# Fitting a minibinder to a bacterial DUF4387 protein

The target, a bacterial DUF4387 domain-containing protein: MRTVPLTELAAVIRSKNAGPYELTLDIIFKREADYLFLKEAGFFTRELFARLYGIAPDQVLNVVYFDPAAAVKATLVRPLVSGALGDTDIYGAQQHAPLLALQVPSPGSGS

The starting binder, 71 residues long: GLPLTPEIQKILAFMIEVYYFFKQGQDPGGEGLTEDEMIIMVNFQVEAFRKMSLEDKRELYRILLEEVKNQ

Backbone model:
């Protein structure tokens, strides 16, 4: 089983604030086949996102597979920053940055 | 403008469904996919949309936003 960067398979990777303490992550695949392969493998889980963001699995509030758009959406509690107000952006403008380095399994599409 | 043929109407319905899905779970005033995100995604997934001019793709997104605002 080969791995490839998620960025090779995704048409859109984005993050959005979901209120003051939550973050949504959206991954939209270019091709339905790649999406279905990863869905059948159960690759995107609460545990995966928790590991990527350094939070407890119960702080990943939802992981949804949306077949019509070949997309995965995760909602999580943003990693805690110190008690300083407004310091919730410690990852800069790239709150989806952990996803940009993610390697995902591929069924050997190179053949 | 862009004529809303049955094929274009199906693409619009799909775009509306996608827009609401990615708006879901956000605070009131949250947004679905932006114009650029929607065009990129639909281009990969829908051949009929891929064949449209960029001007028509942008017009279809504006129509989508009007539909969303009237809900």
């Amino acid at each position: 089983m080969r791995t490839v960067p998620l960025t090779e398979l995704a048409a859109v990777i984005r993050s959005k604030n979901a209120g003051p303490y939550e973050l949504t992550l959206d991954i939209i695949f270019k091709r339905e086949a790649d999406y279905l392969f990863l869905k059948e493998a159960g690759f995107f889980t609460r545990e995966l996102f928790a590991r990527l963001y350094g939070i407890a699995p119960d702080q990943v509030l939802n992981v949804v597979y949306f077949d019509p758009a070949a997309a995965v959406k995760a909602t999580l509690v943003r990693p805690l920053v110190s008690g300083a107000l407004g310091d919730t952006d410690i990852y800069g403008a790239q709150q989806h940055a952990p996803l940009l380095a993610l390697q995902v399994p591929s069924p050997g599409s190179g053949s | 403008g862009l004529p809303l043929t049955p094929e274009i109407q199906k693409i619009l319905a799909f775009m509306i469904e996608v827009y609401y899905f990615f708006k879901q779970g956000q605070d009131p005033g949250g947004e679905g996919l932006t114009e650029d995100e929607m065009i990129i995604m639909v281009n990969f997934q829908v051949e009929a949309f891929r064949k449209m001019s960029l001007e028509d793709k942008r017009e279809l997104y504006r129509i989508l936003l009007e539909e969303v605002k009237n809900q």

The site lies mostly on the target's strands, where nonpolar Ile28, Val64, Phe66 and Ala71 sit among charged Arg14, Asp26 and Lys73. The binder covers it with two helices and their connecting loop.

All structures and binding effects here come from computer prediction, not laboratory testing. Each variant makes one or more swaps in the current lead, the best binder so far.

## The connecting loop and first helix

Problem: In which direction does aspartate 27 to methionine push predicted binding?

Solution: Sharply downward. Loop residue Asp27 hydrogen-bonds to the backbone of target Gly19, whereas the variant has no reliable placement. Methionine probably cannot replace that polar anchor.

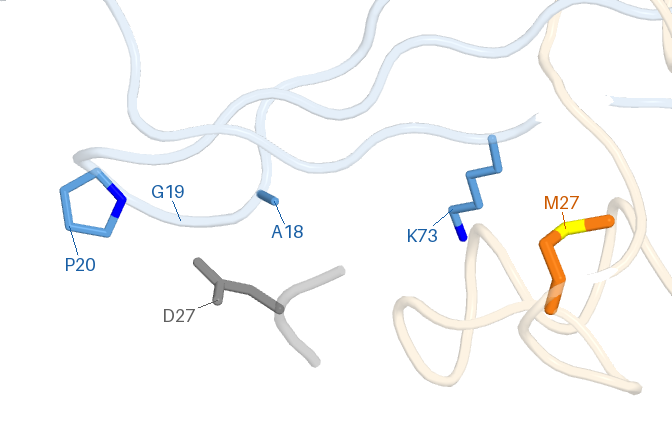
Aspartate 27 (gray) to methionine (orange), overlaid on the earlier pose near target Gly19 (blue). The close-ups each come from a single predicted structure, whose polar contacts are dashed; a bond that most other predictions lack is treated as absent in the text.

Problem: Does combining phenylalanine 21 to isoleucine, glutamate 31 to aspartate and leucine 33 to methionine raise, lower or preserve predicted binding?

Solution: It lowers it greatly. In the current lead, Phe21 rests against target Val64, Phe66 and Lys73, Leu33 meets target Arg14 and Ile28, and Glu31 grazes that arginine. The variant finds no convincing fit. Disturbed packing is plausible, but no single swap can be blamed.

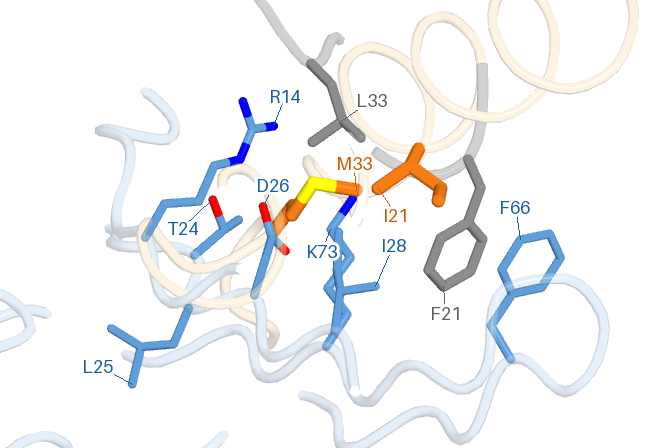
Phenylalanine 21 to isoleucine and leucine 33 to methionine, overlaid on the earlier pose near target Arg14, Ile28 and Phe66.

## The second helix and the loop before it

Problem: Is the phenylalanine 44 to tyrosine variant a predicted upgrade or downgrade?

Solution: An upgrade, and it becomes the current lead. Both rings lie against target Ala11 and Lys30, while binder Gln45 loses its hydrogen bond to the target's Ala69 backbone. The hydroxyl may suit the lysine's polar surroundings, though no new contact explains the gain.

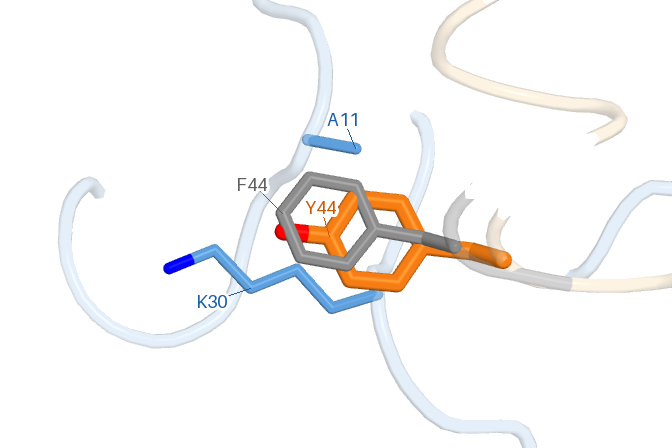
Phenylalanine 44 to tyrosine, beside target Ala11 and Lys30.

Problem: Is the aspartate 36 to glutamate variant expected to bind more tightly than the current lead?

Solution: No, less tightly. Neither side chain at this helical position steadily touches the target, so the contacts leave the decline unexplained.

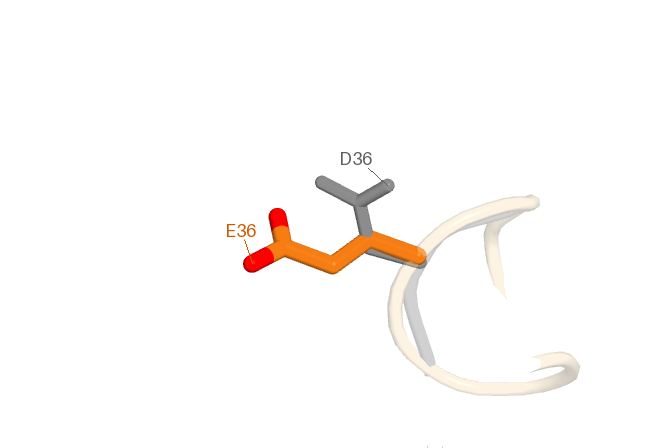
Aspartate 36 to glutamate, with no target residue close enough to show.

Problem: Which way does glutamine 26 to leucine move modelled binding?

Solution: Nowhere much, so the current lead stays. Either loop residue leans on target Lys16, suggesting that the amide is dispensable. Binder Phe21 loses its backbone hydrogen bond to target Lys73 without evident net cost.

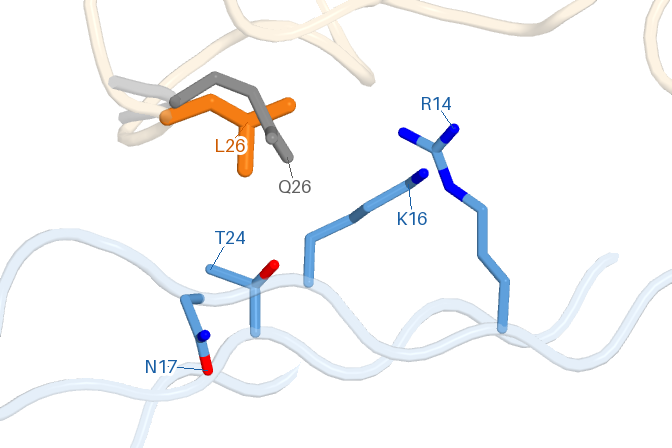
Glutamine 26 to leucine, near target Arg14 and Lys16.

Problem: Does tyrosine 44 to glutamine raise, lower or preserve computed binding?

Solution: It lowers it. Gln44 keeps target Lys30 but loses Ala11. Binder Ile40 also leaves that alanine, and binder Gln45 loses its hydrogen bond to the target's Phe29 backbone. Phenylalanine and tyrosine both span the two target residues, so a ring probably helps seat this helix.

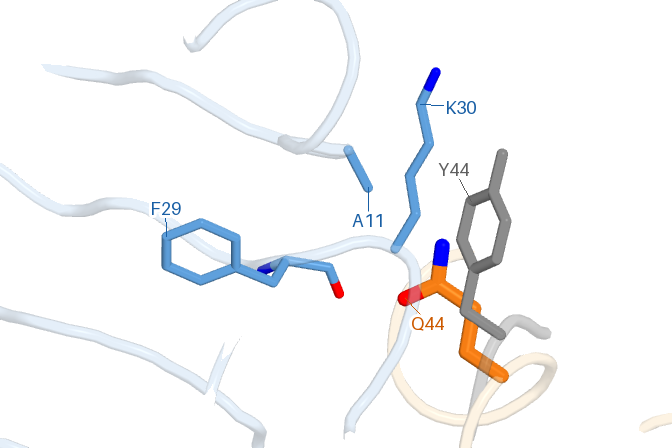
Tyrosine 44 to glutamine, near target Ala11, Phe29 and Lys30.

Problem: Is a variant with proline 3 to asparagine, glutamine 26 to leucine and glutamine 45 to arginine a predicted upgrade or downgrade?

Solution: An upgrade, and all three swaps carry forward. Where Gln45 hydrogen-bonds only to the backbone of target Phe29, the longer, donor-rich Arg45 also reaches those of Lys30 and Ala69. Binder position 3 makes no steady contact either way, Leu26 stays against target Lys16, and binder Phe22 loses a backbone hydrogen bond to target Arg14. Since Leu26 alone is neutral, arginine is the likeliest contributor, but no variant isolates it.

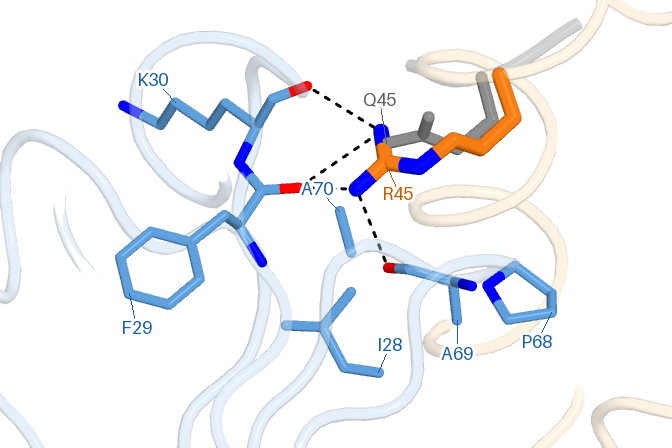
Glutamine 45 to arginine, near target Phe29, Lys30 and Ala69.

## Around the target's Arg14 and Lys73

Problem: Is the leucine 33 to glutamine variant predicted to bind more tightly than the current lead?

Solution: No, far less tightly. Leu33 nestles against target Arg14 and Ile28, while the variant cannot be placed with confidence. An amide is probably a poor partner for isoleucine and arginine's hydrocarbon stem.

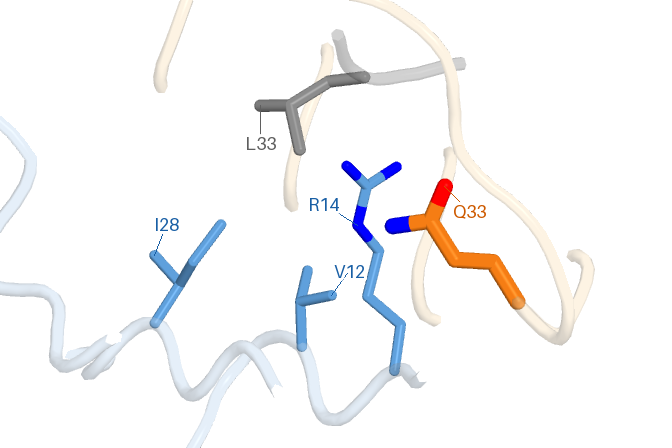
Leucine 33 to glutamine, overlaid on the earlier pose near target Val12, Arg14 and Ile28.

Problem: In which direction do glutamine 24 to glutamate, glycine 25 to leucine and aspartate 27 to lysine together push predicted binding?

Solution: Steeply downward. Position 24 trades a backbone hydrogen bond with target Lys73 for a salt bridge. Position 25 stops brushing target Ala18, and position 27 gives up its bond to target Gly19, only grazing target Glu22. Binder Phe21 and Gly32 lose their backbone bonds to the target, and binder Phe22 leaves target Ala69. One salt bridge apparently cannot offset this, though each swap's share is unknown.

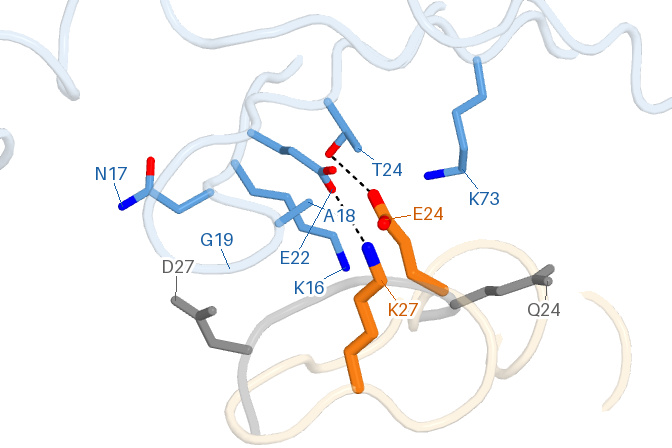
Glutamine 24 to glutamate and aspartate 27 to lysine, near target Gly19, Glu22 and Lys73.

Problem: Does phenylalanine 22 to tyrosine raise, lower or preserve modelled binding?

Solution: It lowers it greatly. Phe22, on the first helix, fits against target Asp26, Ile28, Ala69 and Ala71, and tyrosine loses both alanines. This largely nonpolar patch seems to have no room for a hydroxyl.

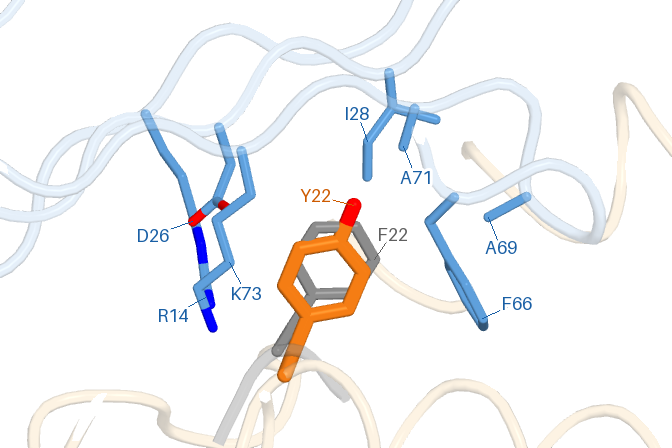
Phenylalanine 22 to tyrosine, among target Asp26, Ile28, Ala69 and Ala71.

Problem: For predicted binding, is the glycine 32 to proline variant an upgrade or a downgrade?

Solution: A downgrade. The backbone hydrogen bond to target Arg14 survives, but binder Phe21 loses its bond to target Lys73, and binder Phe22 parts from target Ala69. Proline's rigidity may strain the loop and shift the first helix.

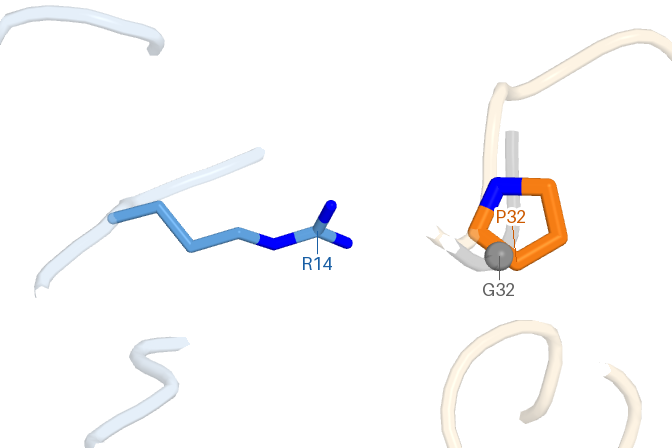
Glycine 32 to proline, beside target Arg14.

Problem: Is the glutamate 37 to threonine variant expected to bind more tightly than the current lead?

Solution: No, much less tightly. From the second helix, Glu37 touches target Val12 and forms a salt bridge with target Arg14. The variant has no dependable pose, probably because short, neutral threonine cannot supply that pairing.

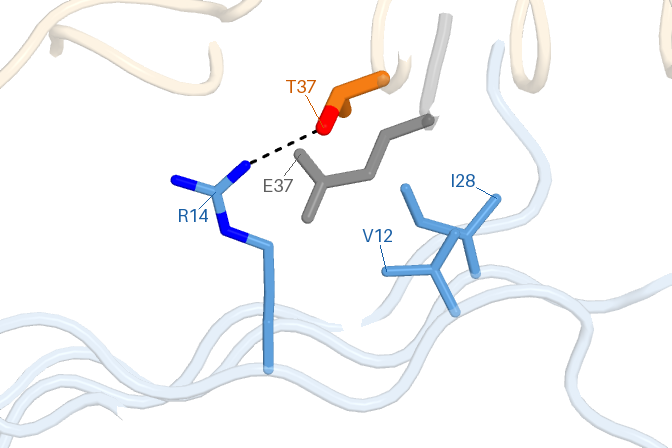
Glutamate 37 to threonine, near target Val12 and Arg14.

## The first helix and its flanking loops

Problem: Which way does tyrosine 20 to asparagine push computed binding?

Solution: Upward, and this variant becomes the current lead. Neither residue at this first-helix position holds a steady contact with the target, so the interface offers no explanation.

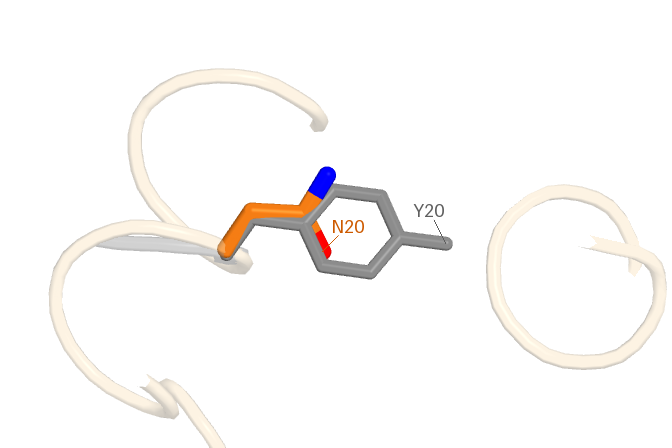
Tyrosine 20 to asparagine, with no target residue near enough to draw.

Problem: Does valine 18 to serine raise, lower or preserve predicted binding?

Solution: It roughly preserves it, and the current lead keeps valine. Val18 sits against target Ala69, whereas the smaller serine only skims it and target Phe66. Binder Arg45 gains packing against that alanine, and binder Phe22 gains a backbone hydrogen bond to target Lys73, which may compensate.

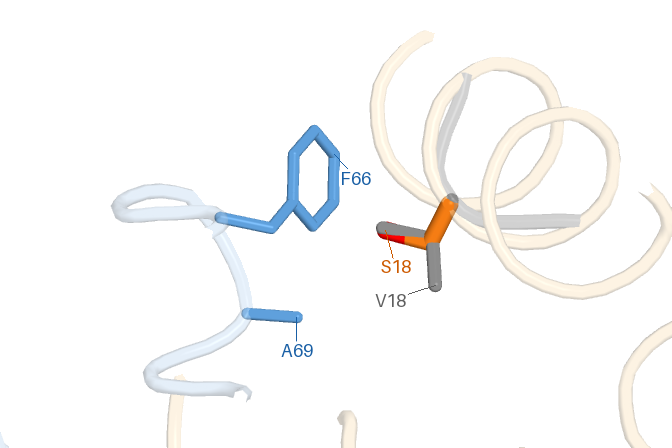
Valine 18 to serine, near target Phe66 and Ala69.

Problem: Is the leucine 33 to tyrosine variant a modelled upgrade or downgrade?

Solution: A large downgrade. Tyrosine keeps leucine's contacts with target Arg14 and Ile28 and adds a hydrogen bond to target Asp26. Binder Phe22 and Arg45 also gain packing. However, binder Val18 leaves target Ala69, binder Glu37 leaves target Val12, and binder Gly32 loses its bond to target Arg14. Together with the glutamine result, this suggests a space suited to a nonpolar side chain of leucine's size.

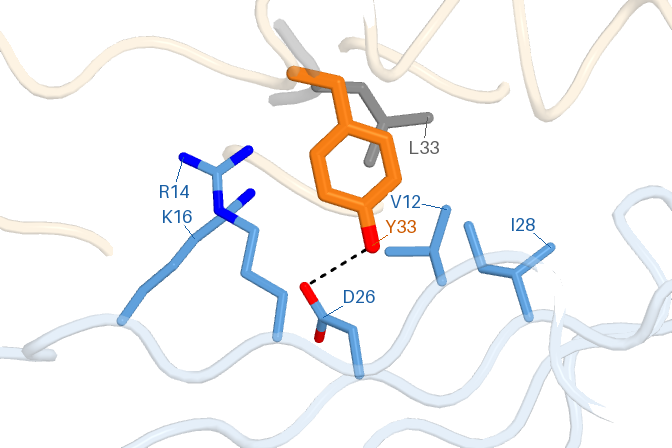
Leucine 33 to tyrosine, near target Arg14, Asp26 and Ile28.

Problem: Is a variant with threonine 5 to aspartate, valine 18 to serine and glycine 25 to tyrosine predicted to bind more tightly than the current lead?

Solution: No, far less tightly. In the current lead, Thr5 has no steady target contact, Val18 meets target Ala69 and Gly25 brushes target Ala18. The variant yields no trustworthy pose. Ser18 alone is neutral, and both variants replacing Gly25 fare badly, so the loop may need glycine there, though neither isolates that change.

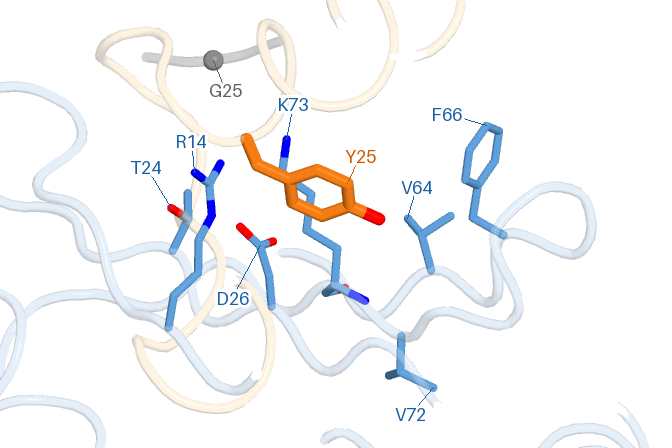
Glycine 25 to tyrosine, overlaid on the earlier pose with target Thr24, Asp26 and Lys73.

## The whole interface

The best design is the variant that introduces Asn20, which also carries Asn3, Leu26, Tyr44 and Arg45. It is predicted to bind far better than the starting binder.

Its sequence: GLNLTPEIQKILAFMIEVYNFFKQGLDPGGEGLTEDEMIIMVNYRVEAFRKMSLEDKRELYRILLEEVKNQ

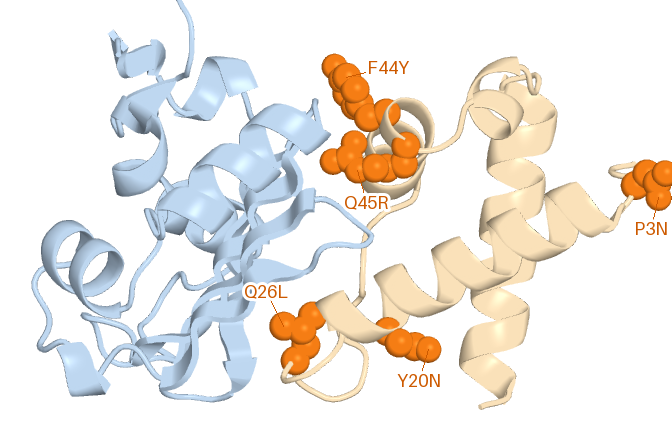
The final complex, with the target pale blue, the binder pale orange and the changed side chains as orange spheres.

The predictions favor a binder with a closely fitted nonpolar centre: Phe21 against target Val64 and Phe66, with binder Phe22 and Leu33 against target Ile28. Around it they favor two acidic anchors, Asp27 for the target's Gly19 backbone and Glu37 for its Arg14. On the second helix they prefer tyrosine at 44 and probably arginine at 45. Asn20 is also favored, for reasons the contacts do not show.

Binder positions 18 and 26 tolerate the swaps tried. The predictions argue against removing either acidic anchor, adding a hydroxyl at 22, putting polar or bulky residues at 33, dropping the ring at 44, lengthening Asp36, placing proline at 32 and, less certainly, replacing Gly25.